# Fitting a nanobody to a bacterial ABM domain

This site mixes oily and charged chemistry. Its helices place leucine and valine side chains among arginine, lysine and glutamate, and a neighbouring loop and strand add aromatic and polar groups. A binder has to cover nonpolar surface while finding partners for any polar atoms it shields from water.

The target is a bacterial ABM domain-containing protein: MEGAIDVMILETAVLHVKPELADSFAASFRKASAIISSMTGYISHELQRCVDADKEYQYLLLVKWETLEDHVVGFRTSPQYLEWKQLLHHYYDPFPVVEHYERIHLN

The starting nanobody is: QVQLQESGGGLVQPGGSLRLSCAASGFTSDLYFLSWVRQAPGEGREWVSDIFWKLGVTFYADSVKGRFTIARDNVKNTLYLLMDSLKSDDTAVYYCARSGLGGYPEDPEYYDHWGQGTQVTVSS

Folding the sequences together gives this model.
């Protein structure tokens, strides 16, 4: 029954990337993906680009964690978090609002 | 409604000690951080320390590690900052602030609720 009992937490962030830096953002994020995927409790992540005409520099980041604490304590206290910040934070204006969701079972 | 009210500030000599308190009310969850953030005259706000309320896990800025201790009382819903070995550059208004989960303490919009602040003055 492993994996069928899901306490997973979905981290979400809408990312507003500075237009003048946007050409390199996906490549920098690919490097950052190796960092976050190494973290204890990491399950998966996606980076999605907004397709609306006036939002071409807007992205949606989704990260699945085994527990809320894996993200908000584990990642925050890690040396990997420092590398994550160095790779990504200069792209953002404004800084993203981060939210966490639990699944509601609809079946 | 979330309310935060600090107390315990004052005038103290270098090397002295103070304890700050932040009375918290109106919270419907324990999934948040409570933080101490300080602002010296003419400077921006500087994160000092925080605690993840659910688990009591604490974090400190390098400038205060070993001198300051953050603590909580779950029964009284009160946050404390025990400040030892105070220096003149610790002089600031100290705020109690709440943030959600995740995000960046260096972002001015990271905190969603603020207290009124309490003045700490360290002078010889």
């Amino acid at each position: 029954m492993e994996g069928a009992i899901d306490v997973m937490i979905l981290e979400t962030a809408v990312l507003h990337v500075k237009p003048e830096l946007a050409d390199s953002f996906a490549a920098s994020f690919r490097k950052a993906s190796a960092i976050i995927s190494s973290m204890t409790g990491y399950i998966s992540h996606e980076l999605q680009r907004c397709v609306d005409a006036d939002k071409e520099y807007q992205y949606l980041l989704l990260v699945k964690w085994e527990t809320l604490e894996d993200h908000v304590v584990g990642f925050r206290t890690s040396p990997q978090y420092l590398e994550w910040k160095q790779l990504l934070h200069h792209y953002y204006d404004p800084f993203p609002v981060v939210e966490h969701y639990e699944r509601i079972h609809l079946n | 409604q979330v309310q935060l009210q600090e107390s315990g500030g004052g005038l103290v000599q270098p090397g002295g000690s103070l304890r700050l308190s932040c009375a918290a009310s109106g919270f419907t969850s324990d999934l948040y951080f409570l933080s101490w953030v300080r602002q010296a005259p003419g400077e921006g706000r500087e994160w000092v320390s925080d605690i993840f309320w659910k688990l009591g896990v604490t974090f400190y800025a390098d400038s205060v590690k070993g001198r300051f201790t953050i603590a909580r009382d779950n029964v009284k819903n009160t946050l404390y900052l025990l400040m030892d070995s105070l220096k003149s550059d610790d002089t600031a208004v100290y705020y109690c602030a709440r943030s959600g989960l995740g995000g960046y303490p260096e972002d001015p919009e990271y905190y969603d609720h603020w207290g009124q602040g309490t003045q700490v003055t360290v002078s010889s």

All structures and binding effects here come from computation, not from measurement. Numbering is sequential along each chain and follows no antibody scheme. Substitutions are always in the binder, and each mutant is built on the best design so far.

## Gly100His

Gly100His may render the binder more potent than the starting design, according to the prediction. Neither residue at this CDR3 position keeps a steady hold on the target. Binder Phe33 gains packing on target Val72, so the benefit may be indirect. The histidine is carried forward.

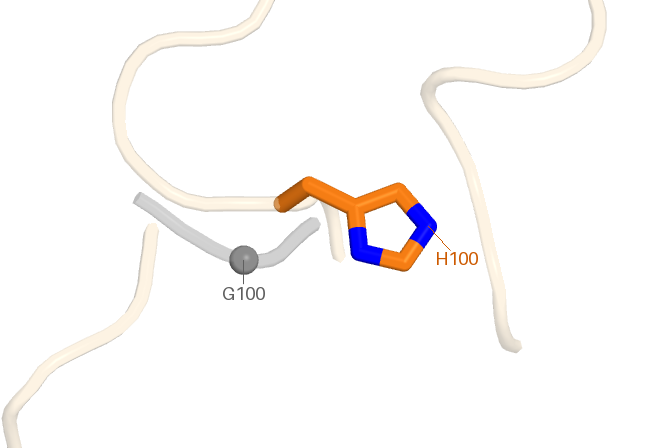
Gly100His, with the old residue gray and the new one orange; target residues, blue in these close-ups, are too distant to appear here. Throughout, dashed lines are the polar contacts of just the one model drawn; some don't hold up in repeat predictions, and the text doesn't count them.

## Gly102Lys

Versus the best design so far, Gly102Lys is predicted to bind far worse. The CDR3 glycine grazes target His71, Val72, Val98 and His100, whereas the mutant cannot be placed reliably. There is probably too little room for a long, charged side chain, and glycine stays.

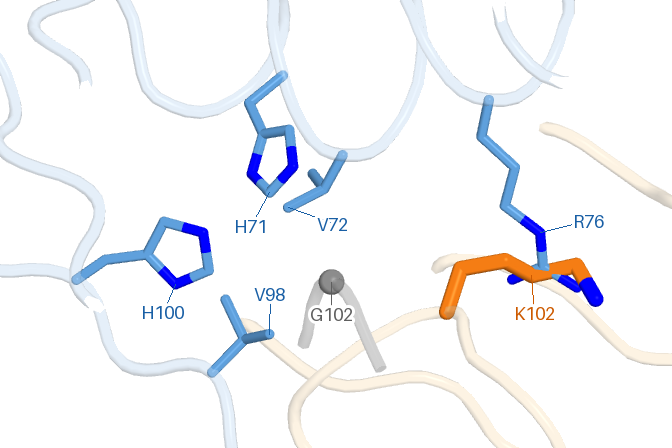
Gly102Lys overlaid on the earlier pose, with target His71, Val72, Arg76, Val98 and His100.

## Gly103Val + Tyr104Asn

For this mutant, predicted binding strength stays about the same. Where glycine only brushes target Tyr81, valine packs against His71, Arg76 and Tyr81, with a backbone hydrogen bond to the last. Asparagine gives up tyrosine's packing and its hydrogen bond to target His89, and binder Glu106 loses its salt bridge to target Lys85. The gains and losses may cancel, and neither substitution is kept.

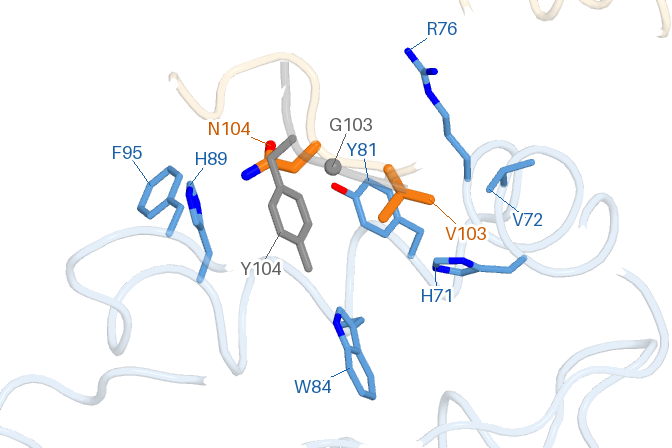
Gly103Val + Tyr104Asn among target residues including Arg76, Tyr81, His89 and Phe95.

## Phe52Tyr + Gly102Asp + Glu106Gly

This combination is computed to be strongly affinity-reducing, and is dropped. No dependable complex emerges. Beforehand, binder Phe52 covers target Val72 and Val73, and binder Glu106 pairs with target Lys85. Disturbing either could hurt, as could crowding at position 102, but the effects cannot be separated.

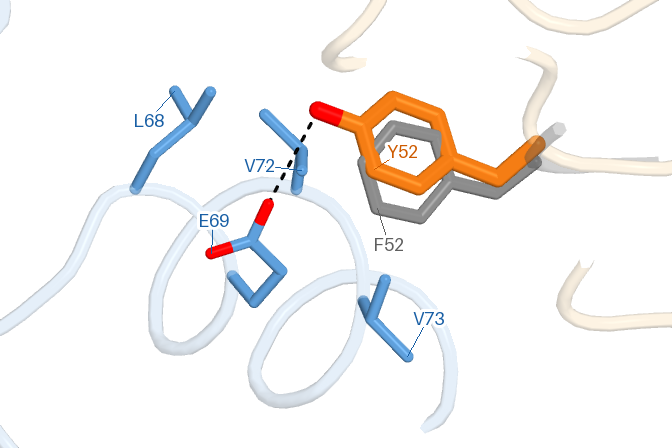
Phe52Tyr beside target Leu68, Glu69, Val72 and Val73.

## Leu31Asp + Phe33Tyr

The binder with Leu31Asp + Phe33Tyr is expected to bind more avidly than the best design so far. In CDR1, position 31 leaves target Leu68 and hydrogen bonds to both backbone and side chain of target His100. Position 33 trades packing on target Val72 for a hydrogen bond to its backbone and packing against target Arg76.

The pose shifts, bringing binder Phe52 and Leu55 onto target Leu68, while CDR3 loses some contact with target His89 and Phe95. The pair plausibly adds polar anchors while leaving the leucine covered. Both substitutions are kept.

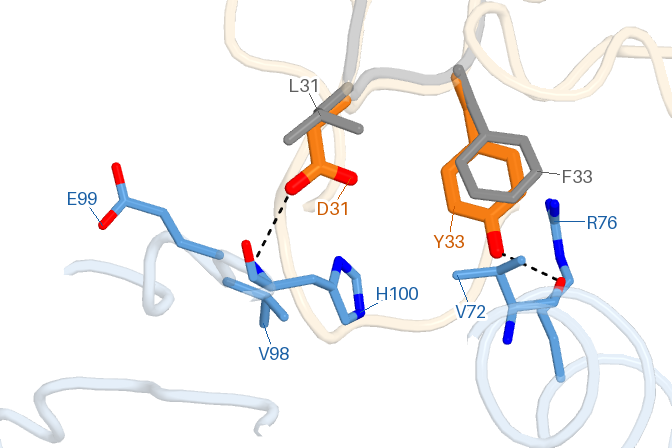
Leu31Asp + Phe33Tyr, with the old binder overlaid on the new pose, near target Val72, Arg76 and His100.

## Asp50Asn + Glu109Met

Asp50Asn + Glu109Met is predicted to render the binder far less potent, and is discarded. The mutant has no convincing pose. Binder Asp50 normally forms a salt bridge with target Arg76, while Glu109 only skims target Phe95. Neutralizing the arginine's partner is the likelier cause, although it is not tested alone.

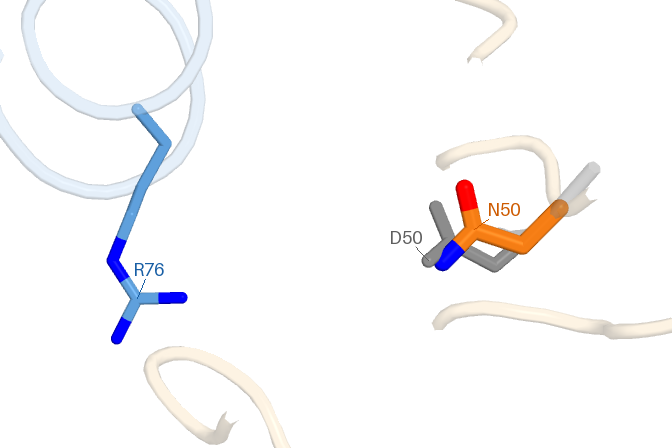
Asp50Asn next to target Arg76.

## Val57Leu + Tyr104Lys

Versus the best design so far, this mutant binds far worse in the model and is set aside. Position 57 rests on target Val73 either way. Tyr104 lightly touches target Tyr81, Leu82 and Lys85, and its replacement lies near target Arg76 and Lys85. Repulsion between positive charges is a reasonable suspect.

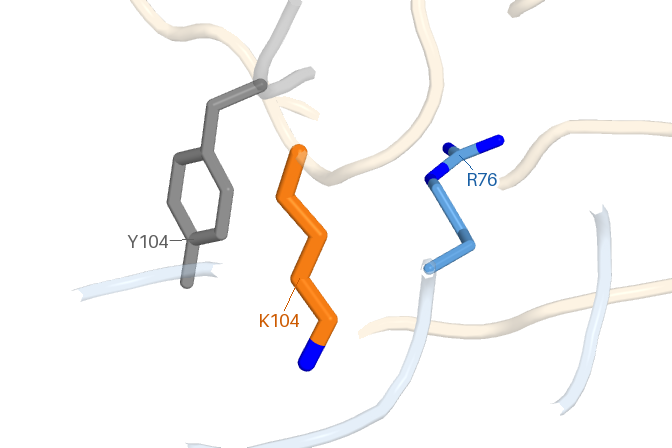
Tyr104Lys, with the old binder overlaid on the new pose, near target Arg76.

## Tyr33Phe + Phe59Leu

For this mutant, predicted binding strength shrinks. Removing the hydroxyl at position 33 removes the hydrogen bond to target Val72. In CDR2, Leu59 reaches only target Thr77, where phenylalanine also covers Val73 and Arg76. The pose shifts, and binder Asp31 leaves target His100 for the vicinity of like-charged Glu69, which now pairs with binder Lys54. This suggests that the CDR1 anchors depend on each other. Neither substitution is retained.

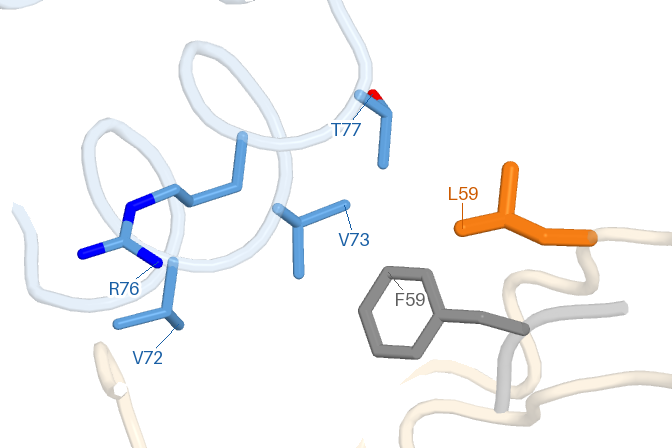
Phe59Leu with target Val72, Val73, Arg76 and Thr77.

## Asp31Arg + Tyr33Phe + Leu101His

The prediction marks this set as strongly affinity-reducing. Arg31 lies against target Leu68, and the CDR1 hydrogen bonds to target His100 and Val72 disappear as the pose moves. Position 101 switches from target Phe95 to Glu99 and His100, hydrogen bonding to the latter. That apparently fails to compensate, and the set is dropped.

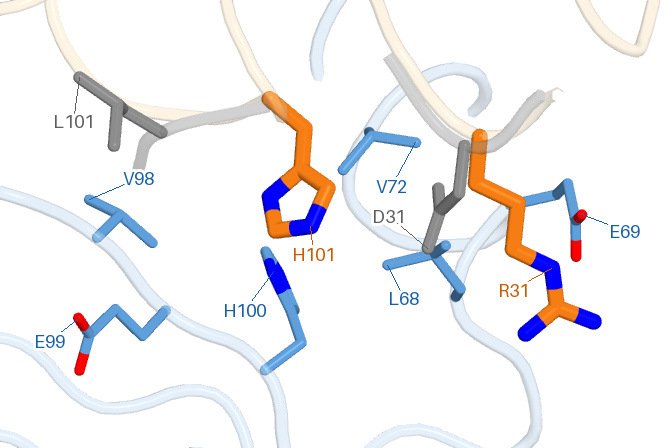
Leu101His + Asp31Arg, with the old binder overlaid on the new pose, near target Leu68, Glu99 and His100.

## Tyr33Thr + Tyr104Trp

This mutant is expected to bind far less avidly than the best design so far, and is not kept. Its placement is uncertain. Threonine is probably too short to reach the target Val72 backbone as tyrosine does, and tryptophan may fit poorly near target Tyr81 and Lys85.

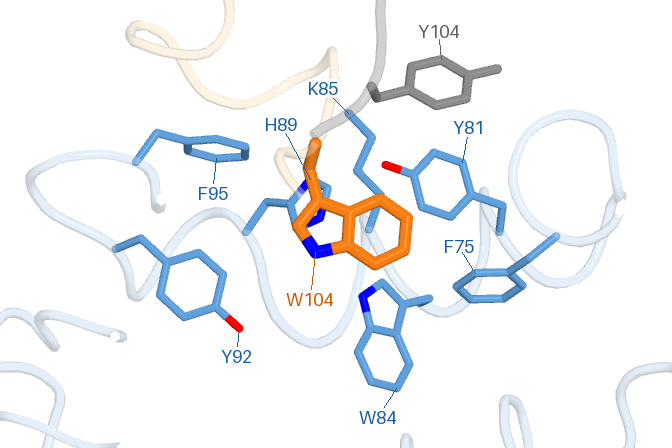
Tyr104Trp overlaid on the earlier pose, with target residues including Tyr81, Trp84, Lys85 and His89.

## Tyr33Phe + Gly102Tyr

Tyr33Phe + Gly102Tyr may render the binder far less potent, the model indicates. Unlike glycine, which just brushes target Tyr81, Tyr102 bonds to it through the binder backbone and packs against target His71 and Val98. However, Phe33 cannot hydrogen bond to target Val72. The added contacts may not repay that loss or the cost of fitting a ring into the loop, so both substitutions go.

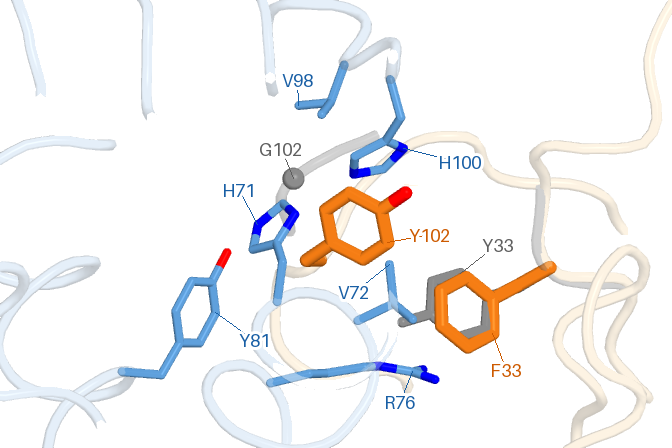
Gly102Tyr + Tyr33Phe, with the old binder overlaid on the new pose, near target His71, Val72, Tyr81 and Val98.

## Val57Met + Phe59Glu

Versus the best design so far, this pair is predicted to bind far worse and is rejected. Methionine preserves the contact with target Val73. Glu59 keeps target Thr77 but loses Val73 and Arg76. Even with an arginine nearby, this patch seems to suit a broad nonpolar ring better than a carboxylate.

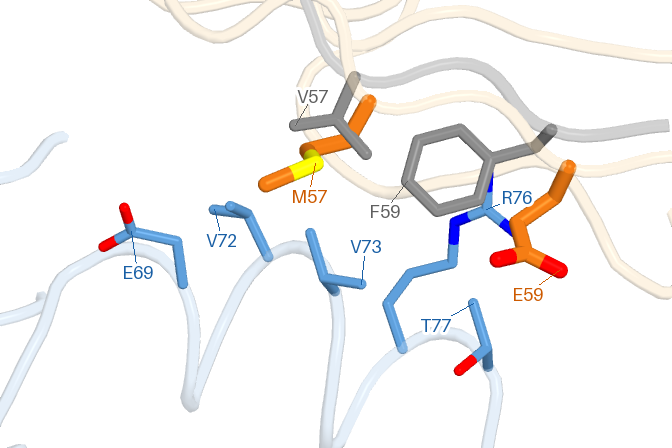
Val57Met + Phe59Glu with target Glu69, Val72, Val73, Arg76 and Thr77.

## Tyr33Asp + Gly103Phe

For this mutant, computed binding strength falls sharply, and no reliable pose is found. Aspartate lacks the reach and ring that Tyr33 offers target Val72 and Arg76, while phenylalanine adds bulk where glycine grazes target Tyr81. Either could be responsible, and neither is kept.

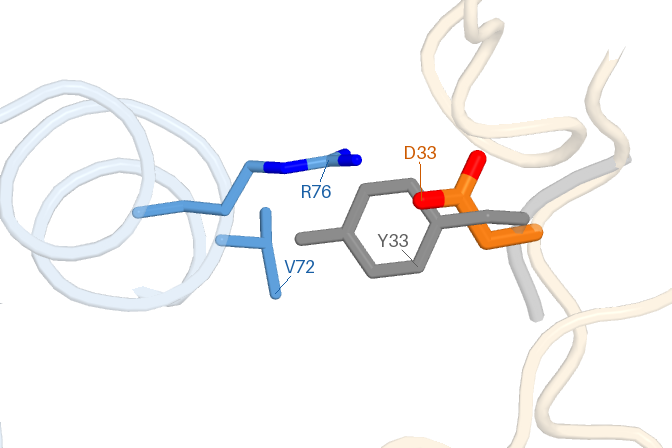
Tyr33Asp overlaid on the earlier pose, with target Val72 and Arg76.

## Val57Thr + Gly103Val + Tyr104Asp

This combination is predicted to be affinity-enhancing. Threonine, similar in shape to valine, still sits on target Val73. Val103 gains packing against target Thr77, and Asp104 replaces tyrosine's glancing contacts with a salt bridge to target Lys85. The backbone of binder Leu101 also gains a hydrogen bond to target Tyr81. Charge pairing plausibly contributes, and all three substitutions are carried forward.

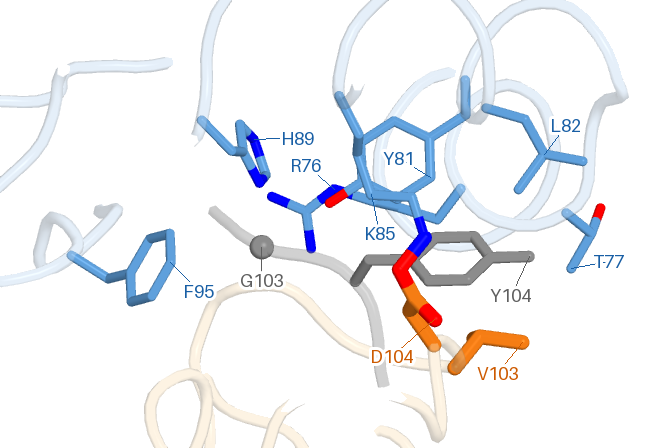
Gly103Val + Tyr104Asp among target residues including Thr77, Tyr81 and Lys85.

## Asp104Tyr

With Asp104Tyr, the binder is expected to bind less avidly than the best design so far. Tyrosine leans on target Leu82 but forfeits the salt bridge to Lys85, and binder His100 loses packing on target Val98. This reversal isolates position 104 and supports a role for the aspartate itself, which stays.

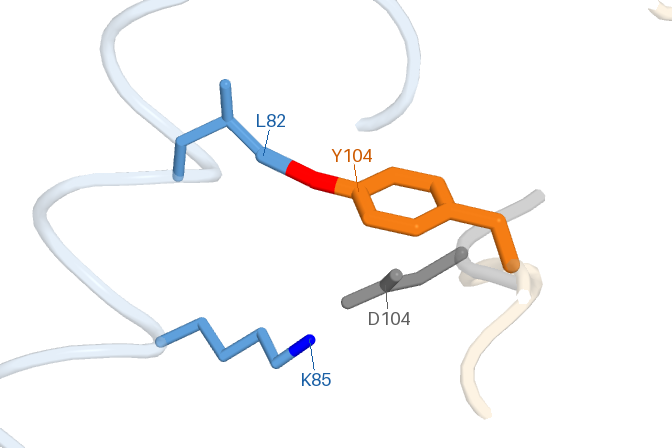
Asp104Tyr beside target Leu82 and Lys85.

## Leu101Pro + Pro108Ile

Leu101Pro + Pro108Ile is predicted to render the binder far more potent. Leu101 contacts target Phe95 and Pro96 and makes backbone hydrogen bonds to target Arg76 and Tyr81. Proline instead nestles against target Val72, Val98 and His100. The backbones of binder Gly102 and Asp104 now bond to target Tyr81, and binder Val103 covers target Phe95, although binder His100 and Glu109 lose contacts.

Proline restricts the backbone and may favor a CDR3 shape that fits this surface. Position 108 has no steady target contact before or after, but removing its proline could also reshape the loop. Both substitutions are kept, and neither can claim sole credit.

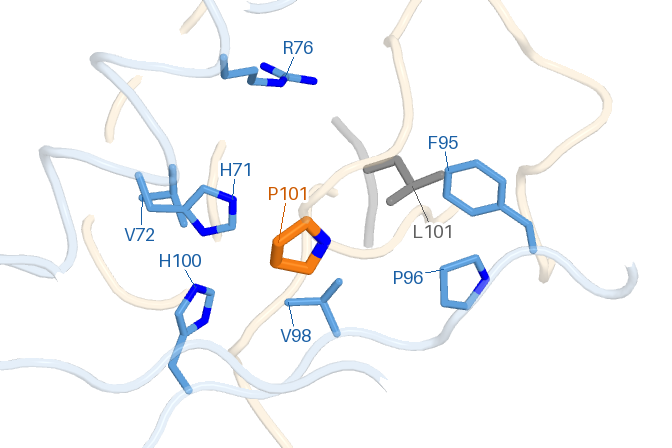
Leu101Pro among target residues including Val72, Phe95, Val98 and His100.

## Tyr33Thr + Asp107Ser

Versus the best design so far, this mutant is computed to bind far worse, with no trustworthy pose. It removes both the tyrosine that grips target Val72 and Arg76 and an aspartate that now pairs with target Lys85. Short, neutral side chains probably replace neither, and the pair is discarded.

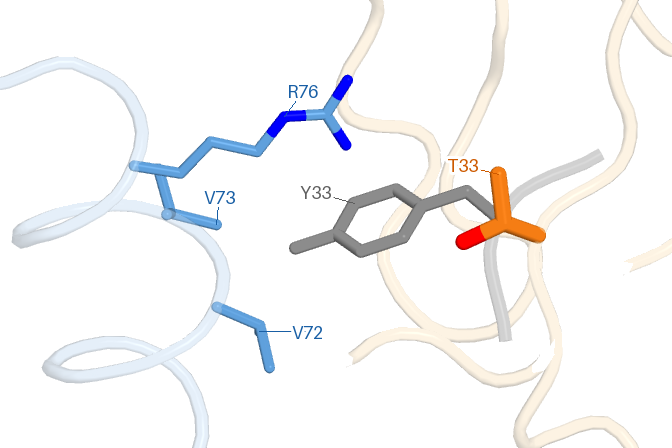
Tyr33Thr with target Val72, Val73 and Arg76.

## Tyr33Gln + Asp107Glu

For this mutant, predicted binding strength declines. Glutamine hydrogen bonds to target Arg76 but loses tyrosine's packing and its bond to target Val72. Glu107 keeps the negative charge yet engages target His89 instead of Lys85, suggesting that reach matters as well. Binder Pro105 also loses contact with target Arg76. Neither substitution is adopted.

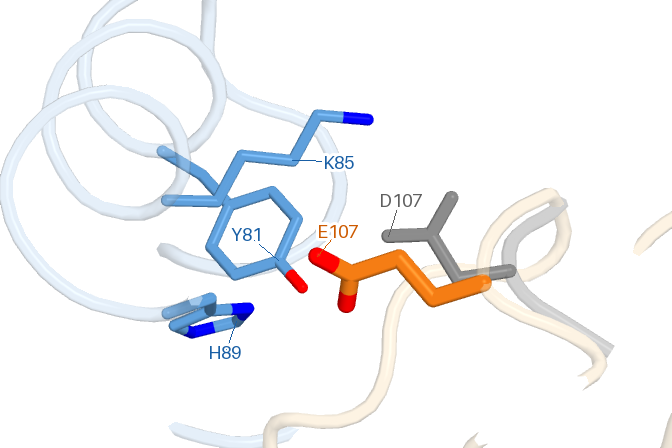
Asp107Glu with target Tyr81, Lys85 and His89.

## The final design and what the target favors

The best design overall carries Leu31Asp + Phe33Tyr + Val57Thr + Gly100His + Leu101Pro + Gly103Val + Tyr104Asp + Pro108Ile. It is predicted to bind far better than the start, with a confidently modelled interface.

Its sequence is: QVQLQESGGGLVQPGGSLRLSCAASGFTSDDYYLSWVRQAPGEGREWVSDIFWKLGTTFYADSVKGRFTIARDNVKNTLYLLMDSLKSDDTAVYYCARSHPGVDPEDIEYYDHWGQGTQVTVSS

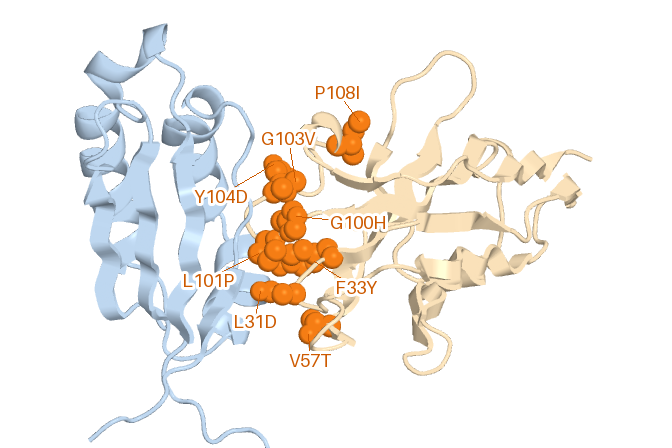
The final complex, with the target pale blue, the binder pale orange and side chains that differ from the start as orange spheres.

The predictions favor well-placed polar anchors around nonpolar packing. In CDR1, that means an aspartate at position 31 for target His100 and a tyrosine at 33, which both hydrogen bonds to target Val72 and packs against Arg76. In CDR2, the hydrophobic Phe52, Leu55 and Phe59, together with Thr57, cover target Leu68, Val72 and Val73. Short acidic side chains meet the positive charges, with binder Asp50 at target Arg76 and binder Asp104 and Asp107 at target Lys85. The favored CDR3 has histidine at 100, proline at 101 alongside isoleucine at 108, glycine at 102 and a valine at 103 over target Phe95.

The clearest things to avoid, on these predictions, are lysine at binder position 102 and a return to tyrosine at 104, each tested alone. Combined mutants also argue against other side chains at 102, replacing Tyr33 or Phe59, neutralizing Asp50 or Asp107, and placing a positive charge near target Arg76 and Lys85.